Substitutions in a nanobody against a sigma factor 70 region 4 protein

The target was an RNA polymerase sigma factor 70 region 4 type 2 domain-containing protein from the Parcubacteria group: MKVSSTYSTILVEPVLGKLSLAYQEVFTLHHESDLTFAEISAQLGKSINTVKSQYRRALLALQKLLT

The binder was a nanobody, starting from this sequence: QVQLVESGGGPVEAGGSLRLSCAASGRTSKILAMAWFRQAPGKEREFLSVLMIPINTASIADSVKGRFTMSRDPAKITVYLQMNGLKPEDTAVYYCAAYSLSPGGGYGGLFVIVDWGQGTQVTVSS

Structure prediction before any mutation:
């Protein structure tokens, strides 16, 4: 049974879509494909520090949406 | 589903302090952020603070900056709102929210699910 009063949804695509495709790609691989930062580094050919920085920037952009 | 239990509310005199807690349980592994809101009688629910769990970064609304701070327990999914210098205008029901990322939408239709606590009453007397 769905309890309609317990949660709602927020679309994040307007904010995520304003990020560079590189930031979107890192966020998606980590959260949707469950890759570790090391796996993303290997798959994209980026240093792990670049991957972590891009992930952090994506989260900071989403933080503004959640305010 | 994520269940949220707020605590720490109650009566307090103006100028006083309270610390609110919000404990998350259930499917907490997908929580992206946790937040505090409040709602005074006859007003819309007001955002106060959000903490991004994976990077432990908080943002505080300008209206309460300098008086309220948000933090989390390092060992568990529990967040706090420290409220100092309380004023009668801070009287409200305070709500905790958890934002969980939905895995089903892809980044083109990506969204967060918001789960709310039942709230805790804060009443500031002059």
């Amino acid at each position: 049974m769905k309890v309609s009063s317990t949660y709602s949804t927020i679309l994040v695509e307007p904010v995520l879509g304003k990020l560079s495709l590189a930031y979107q790609e890192v966020f998606t691989l980590h959260h949707e494909s469950d890759l570790t930062f090391a796996e993303i580094s290997a798959q994209l050919g980026k240093s792990i520090n670049t991957v972590k920085s891009q992930y952090r920037r994506a989260l900071l952009a989403l933080q503004k949406l959640l305010t | 589903q994520v269940q949220l239990v707020e605590s720490g509310g109650g009566p307090v005199e103006a100028g006083g302090s309270l610390r609110l807690s919000c404990a998350a349980s259930g499917r907490t592994s997908k929580i992206l952020a946790m937040a505090w809101f409040r709602q005074a009688p006859g007003k819309e629910r007001e955002f106060l603070s959000v903490l991004m769990i994976p990077i432990n970064t908080a943002s505080i609304a300008d209206s309460v900056k300098g008086r309220f701070t948000m933090s989390r327990d390092p060992a568990k999914i529990t967040v706090y709102l420290q409220m100092n210098g309380l004023k009668p205008e801070d009287t409200a029901v305070y709500y905790c929210a958890a934002y969980s990322l939905s895995p089903g939408g892809g980044y083109g239709g990506l969204f967060v699910i918001v789960d709310w606590g039942q709230g805790t009453q804060v009443t500031v007397s002059s």

The site combined a target strand around Ser8 to Leu11 with helical surfaces around Phe27 and from Tyr55 to Leu66. Initially, the binder's CDR3 loop paired with the strand, CDR2 lay against the Tyr55 helix, and CDR1 reached target Asp34 and Leu59. Numbering is sequential along each chain, not by an antibody scheme, and all substitutions are in the binder. Every structure and outcome here was computed, and none was tested experimentally.

1. The first design carried Leu32Glu + Pro103Thr. Leu32 had rested against target Leu59, while Pro103 had no consistent partner. The predicted effect was negative relative to the start. Glu32 met target His31 and hydrogen-bonded to Tyr55, and Thr103 touched target Glu32. These gains may not have repaid the cost of replacing a hydrophobic contact with a charged group.

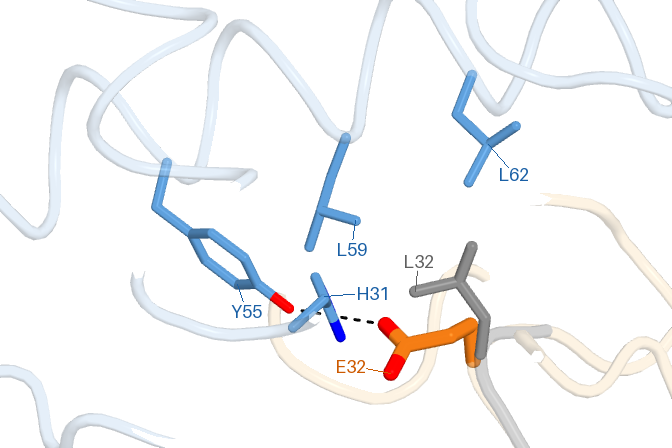
Leu32Glu with target His31, Tyr55 and Leu59, showing the old side chain in gray, the new in orange and target residues in blue. Dashes in these pictures mark polar contacts in a single prediction; some don't hold up in repeat predictions, and the text doesn't count them.

2. Pro54Met + Ile55Gly + Val112Tyr changed two loops. Pro54 had touched target Tyr55 and Leu59, and Ile55 target Arg56, Leu59 and Leu60. Val112 had paired its backbone with target Ile10 and touched Val12. The predicted effect was strongly negative. The binder could not be placed reliably, so there were no new contacts to explain the result, and the start remained the current lead.

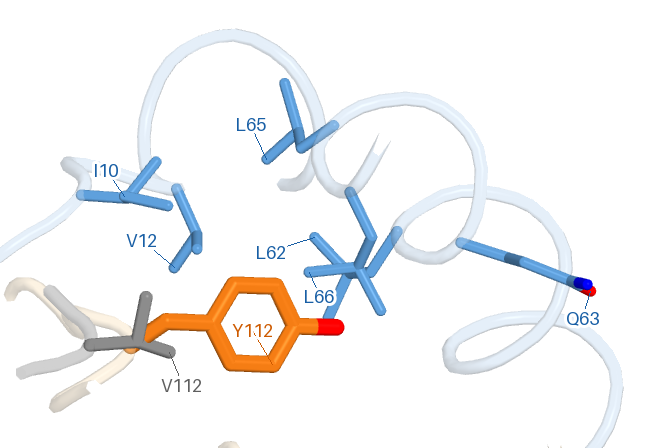
Val112Tyr with target Ile10, Val12, Leu62 and Leu66.

3. In Thr57Ser + Tyr107Arg, only Thr57 had held a steady contact, a backbone hydrogen bond to target Gln63. The predicted effect was positive, and this design became the current lead. Binder Ser57, Ala58 and Ser59 all hydrogen-bonded to Gln63, and binder Ile55 gained a backbone hydrogen bond to target Arg56. Arg107 found no stable partner. The smaller serine may have let CDR2 settle against the helix, though neither substitution was tested alone.

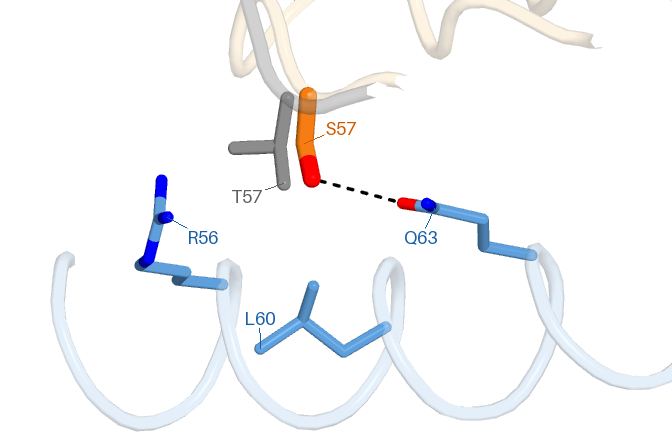
Thr57Ser with target Arg56, Leu60 and Gln63.

4. Next came Lys30Arg + Val112Leu. Lys30 had formed a salt bridge with target Asp34, and Val112 had lain against target Ile10 and Val12. With a positive predicted effect, both were carried forward. Arg30 traded the salt bridge for a hydrogen bond to the backbone of target His31. Leu112 kept the strand pairing and touched target Val12 and Leu66. Its longer reach plausibly helped span strand and helix, although Arg30 may also have contributed.

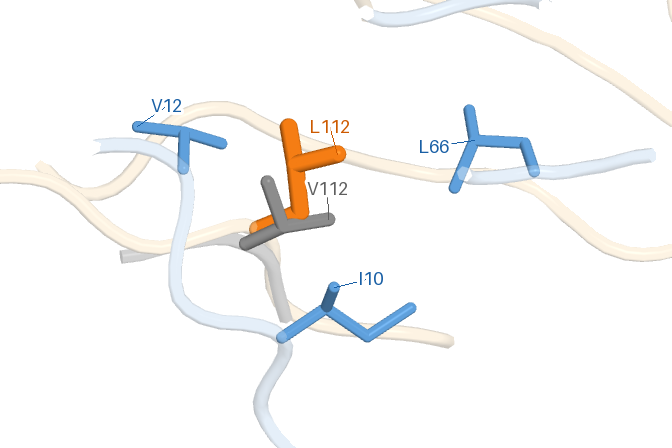
Val112Leu with target Ile10, Val12 and Leu66.

5. Tyr99Phe + Ser102Gly + Leu110Arg altered CDR3. Tyr99 had touched target Ile10 and Leu66, Ser102 had no regular partner, and Leu110 had contacted target Val12 and Phe27. The predicted effect was positive, making this the current lead. Phe99 kept the same partners and Gly102 had none. Arg110 extended backbone pairing from target Val12 to Glu13, formed a salt bridge with Glu13, lay against Leu16 and hydrogen-bonded to Gln24. Arginine's aliphatic stem and charged tip appeared to suit this mixed surface, but its share of the gain was not isolated.

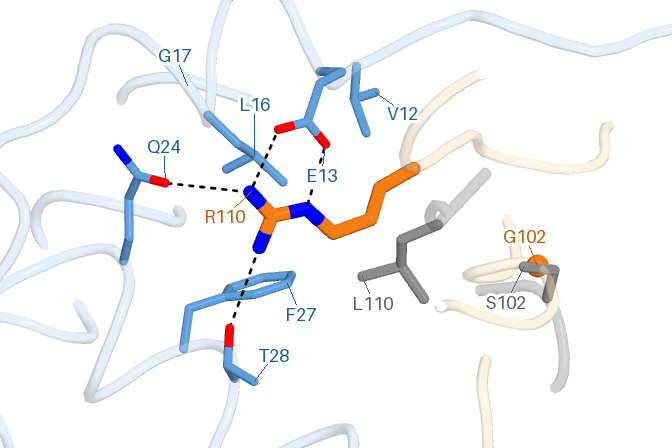
Leu110Arg + Ser102Gly with target Val12, Glu13, Leu16, Gln24 and Phe27.

6. Before Ser57Asn + Phe111Ile, Ser57 had hydrogen-bonded to target Gln63 and Phe111 had rested on target Thr9. The pair had a negative predicted effect. Ile111 kept its contact, while Asn57 touched target Leu60 and made a backbone bond to Gln63. Binder Ile55 lost its bond to target Arg56, and binder Arg30 lost target His31 and Glu32. The larger asparagine may have nudged CDR2 out of place.

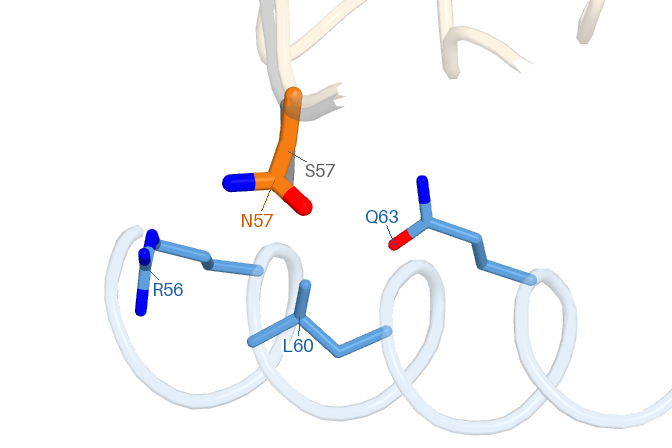
Ser57Asn with target Arg56, Leu60 and Gln63.

7. Ile113Val + Val114Tyr changed the end of the paired strand. Ile113 had only grazed target Ser8, whereas Val114 had bonded to its backbone and touched target Ile10. Here the predicted effect was negative. Val113 remained peripheral, and Tyr114 reached target Val3 but lost the backbone bond. Binder Arg110 also lost its backbone bonds to target Glu13, suggesting that the bulky ring disturbed pairing along the strand.

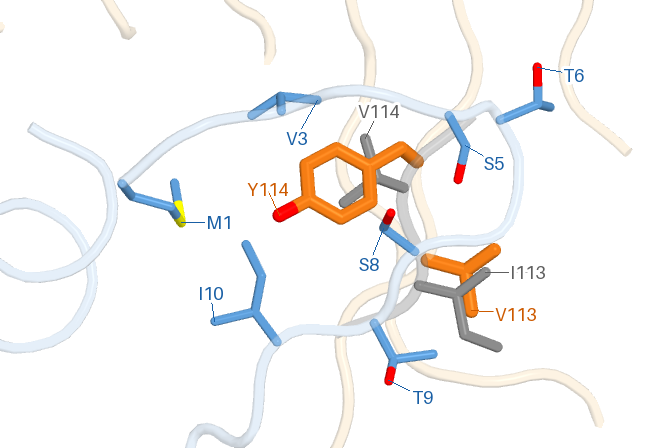
Val114Tyr + Ile113Val with target Val3, Ser8 and Ile10.

8. Phe111Ile + Leu112Ile + Ile113Val replaced consecutive residues that had, respectively, touched target Thr9, spanned Val12 and Leu66, and brushed Ser8. The predicted effect was strongly negative. Ile111 added target Leu11. Ile112 kept its backbone bond, but its side chain met target Ile10 instead of Leu66, which binder Val50 also lost. Isoleucine branches closer to the backbone than leucine and may have been unable to reach the helix.

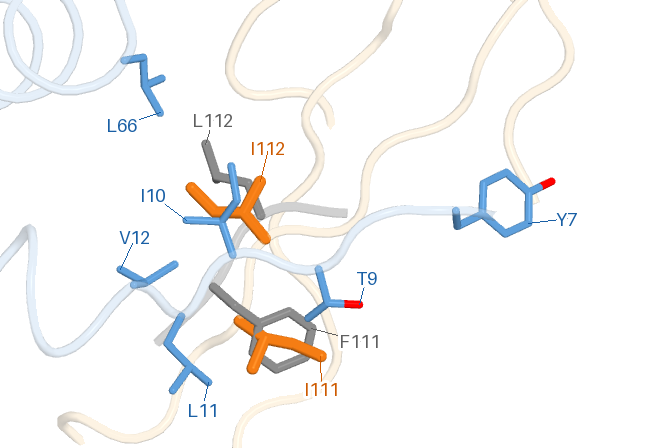
Leu112Ile + Phe111Ile with target Thr9, Ile10, Leu11, Val12 and Leu66.

9. Another design combined Arg30Lys + Ile55Phe. Arg30 had engaged target His31 and Glu32, and Ile55 had nestled among target Tyr55, Arg56, Leu59 and Leu60. A large negative effect was predicted. Lys30 returned to target Asp34, and Phe55 lost target Tyr55 and the backbone bond to Arg56. Binder Ser57 and Ala58 also lost their bonds to target Gln63, as though the ring had displaced the loop.

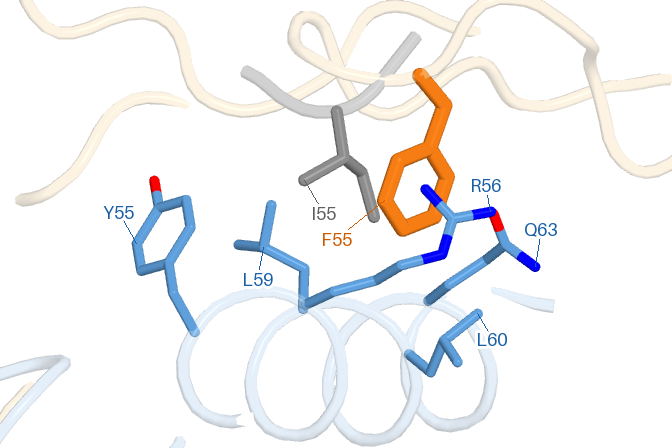
Ile55Phe with target Tyr55, Arg56, Leu59, Leu60 and Gln63.

10. In Ile55Val + Gly108Tyr + Leu112Phe, Ile55 had occupied that same helical patch, Gly108 had skimmed target Leu11, and Leu112 had touched target Val12 and Leu66. The predicted effect was negative. Phe112 added target Leu62 and Tyr108 stayed marginal, but Val55 lost target Leu60, and binder Ala58 and Ser59 lost their bonds to target Gln63. A looser CDR2 may have outweighed the added hydrophobic contact.

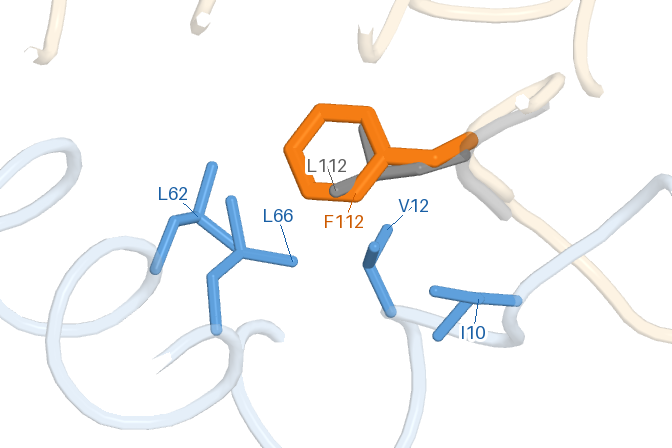
Leu112Phe with target Ile10, Val12, Leu62 and Leu66.

11. Leu32Phe + Arg110Lys replaced a leucine touching target Phe27 and the arginine engaging target Val12, Glu13, Leu16 and Gln24. The predicted effect was strongly negative, and the binder shifted on the target. Phe32 still met Phe27. Lys110 kept target Leu16 but turned toward Thr28 and a salt bridge with Glu32, abandoning the backbone pairing. Positive charge alone seemed insufficient, perhaps because lysine lacks arginine's broad hydrogen-bonding tip.

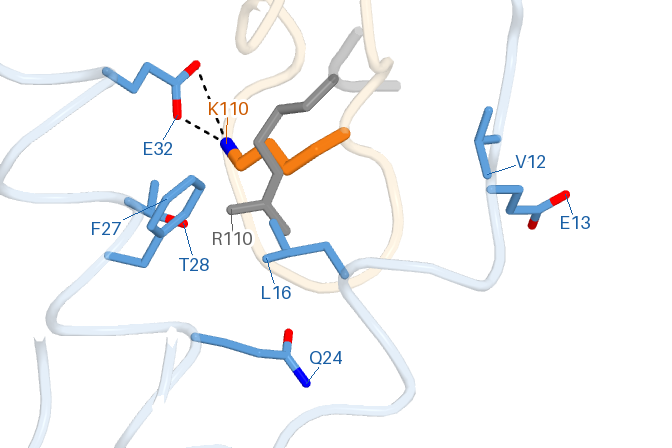
Arg110Lys with target Glu13, Leu16, Gln24, Thr28 and Glu32.

12. Val50Ile + Gly109Asn enlarged a valine resting on target Leu66 and a glycine lightly touching target Leu11 and Glu13. This design had a negative predicted effect. Both new residues kept the same partners, so their own contacts did not explain it. The cost may have been indirect, since binder Ala58 and Ser59 lost hydrogen bonds to target Gln63, and Ser59 also to target Thr67.

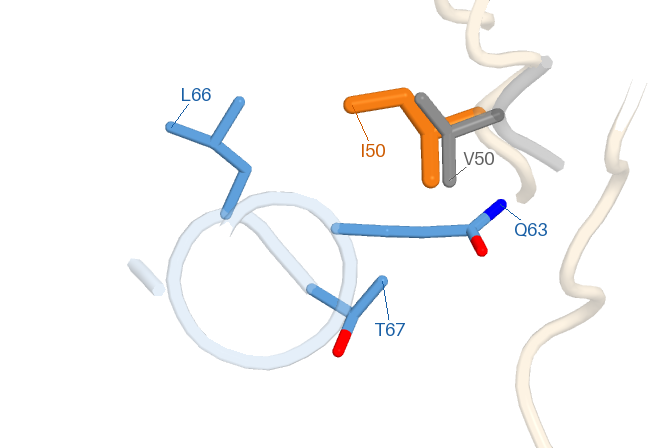
Val50Ile with target Gln63, Leu66 and Thr67.

13. Pro54Ile + Arg110Ile + Phe111Val followed. Pro54 had touched target Tyr55 and Leu59, Arg110 had held the network around target Glu13, and Phe111 had met target Thr9. The predicted effect was large and negative. Ile54 kept its partners and Val111 added target Leu11. Ile110 preserved backbone pairing and touched target Val12, Phe27 and Glu32, but could not replace arginine's side-chain bonds to Glu13 and Gln24, which probably contributed to the decline.

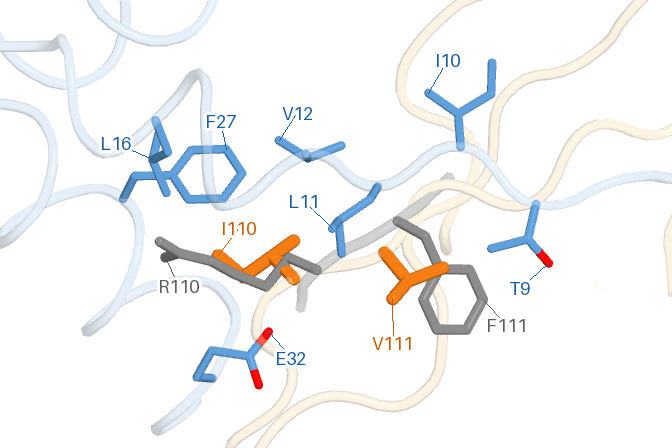
Arg110Ile + Phe111Val with target Thr9, Leu11, Val12, Phe27 and Glu32.

14. Met52Asn + Ile55Trp changed CDR2, where Met52 had lain against target Leu62 and Gln63, and Ile55 against the patch around target Leu59. The predicted effect was strongly negative. No reliable arrangement of the complex emerged, so lost hydrophobic contact from asparagine and crowding from tryptophan remained only possible explanations.

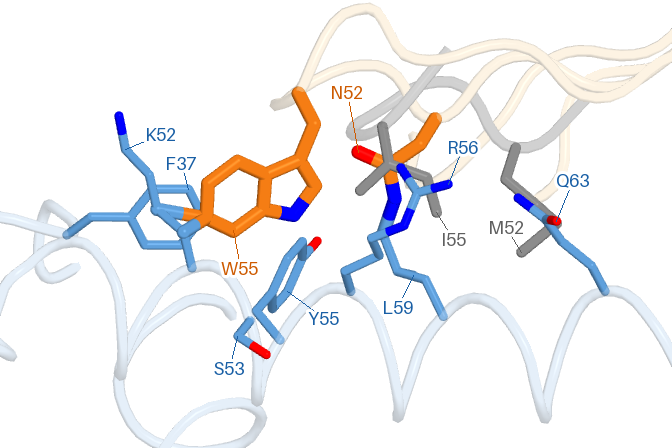
Ile55Trp + Met52Asn with target Tyr55, Arg56, Leu59 and Gln63.

15. Phe99Val + Leu112Ile involved two residues that had shared target Leu66, with Phe99 also touching target Ile10 and Leu112 target Val12. Again, a strongly negative effect was predicted. Val99 scarcely reached Leu66, and Ile112 retained only its backbone bond to Ile10. Together they probably left the hydrophobic space between strand and helix underfilled.

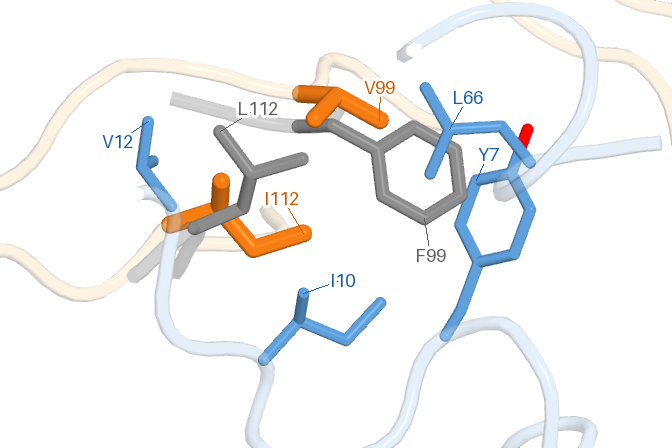
Leu112Ile + Phe99Val with target Ile10, Val12 and Leu66.

16. In Ile55Asp + Gly108Glu + Ile113Gln, Ile55 had filled its helical patch, while the other two had only brushed target Leu11 and Ser8. The predicted effect was strongly negative. Asp55 kept only target Leu59, forming no salt bridge with target Arg56. Glu108 had no steady partner and Gln113 stayed marginal. A short, charged side chain likely suited the leucine-rich patch poorly.

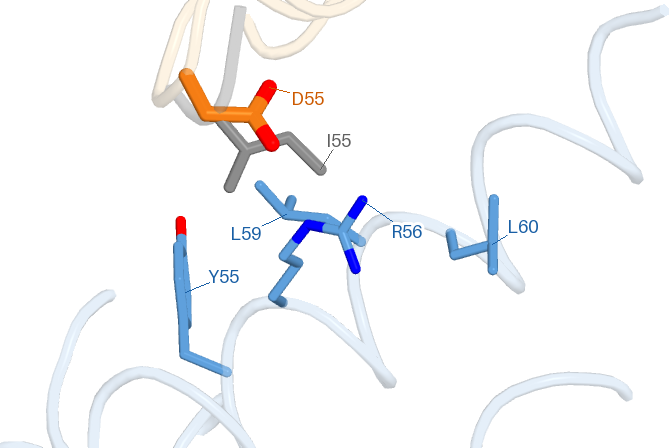
Ile55Asp with target Tyr55, Arg56, Leu59 and Leu60.

17. Arg110Glu + Val114Ala replaced the salt-bridge partner of target Glu13 and a valine touching target Ser8 and Ile10. The predicted effect was negative. Glu110 kept target Val12 and Leu16 but lost Glu13 and Gln24, and sat near the like charge of target Glu32. Ala114 kept only its backbone bond. Repulsion and reduced side-chain contact may both have mattered.

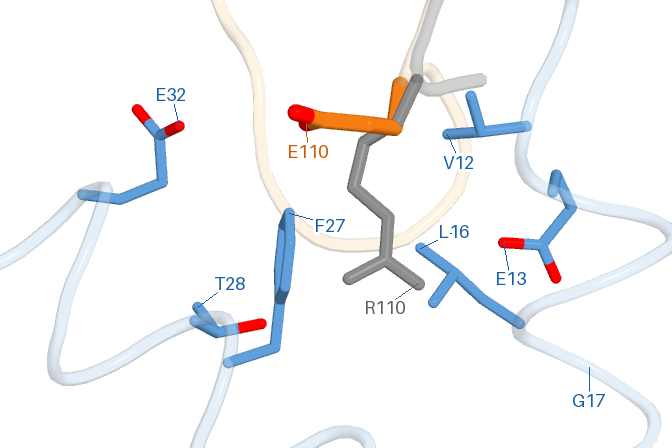
Arg110Glu with target Val12, Glu13, Leu16 and Glu32.

The best design overall was design 5, carrying Lys30Arg + Thr57Ser + Tyr99Phe + Ser102Gly + Tyr107Arg + Leu110Arg + Val112Leu. Their combined predicted effect was strongly positive relative to the start, and the interface was modelled with confidence. Its sequence was: QVQLVESGGGPVEAGGSLRLSCAASGRTSRILAMAWFRQAPGKEREFLSVLMIPINSASIADSVKGRFTMSRDPAKITVYLQMNGLKPEDTAVYYCAAFSLGPGGGRGGRFLIVDWGQGTQVTVSS

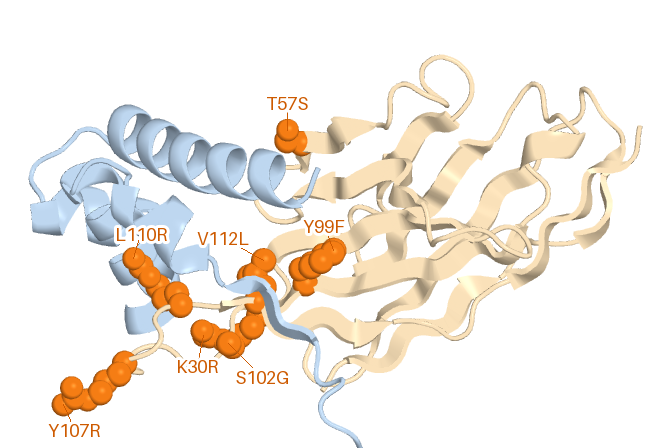
The final complex, with the target in pale blue, the binder in pale orange and side chains that differ from the start as orange spheres.

Against this target, the predictions favored a CDR3 whose backbone paired with the target strand through binder positions 110, 112 and 114. They preferred arginine at 110, reaching target Glu13 and Gln24, and a compact valine at 114. Leucine at 112 and an aromatic residue at 99 covered the hydrophobic surface of target Ile10, Val12 and Leu66. In CDR2, they favored isoleucine at 55 against target Leu59 and Leu60, with binder Val50, Met52 and Pro54 retained and a small serine at 57 within the hydrogen-bond network around target Gln63. In CDR1, arginine at 30 engaged target His31 and Glu32.

Designs fared worse with smaller, aromatic or acidic residues at binder position 55, with lysine, isoleucine or glutamate at 110, with isoleucine or aromatic rings at 112, and with tyrosine or alanine at 114. Because substitutions always came in groups, these preferences remained inferences. Overall, the predictions favored side chains that fitted their patch while preserving both the strand pairing and the hydrogen bonds to target Gln63.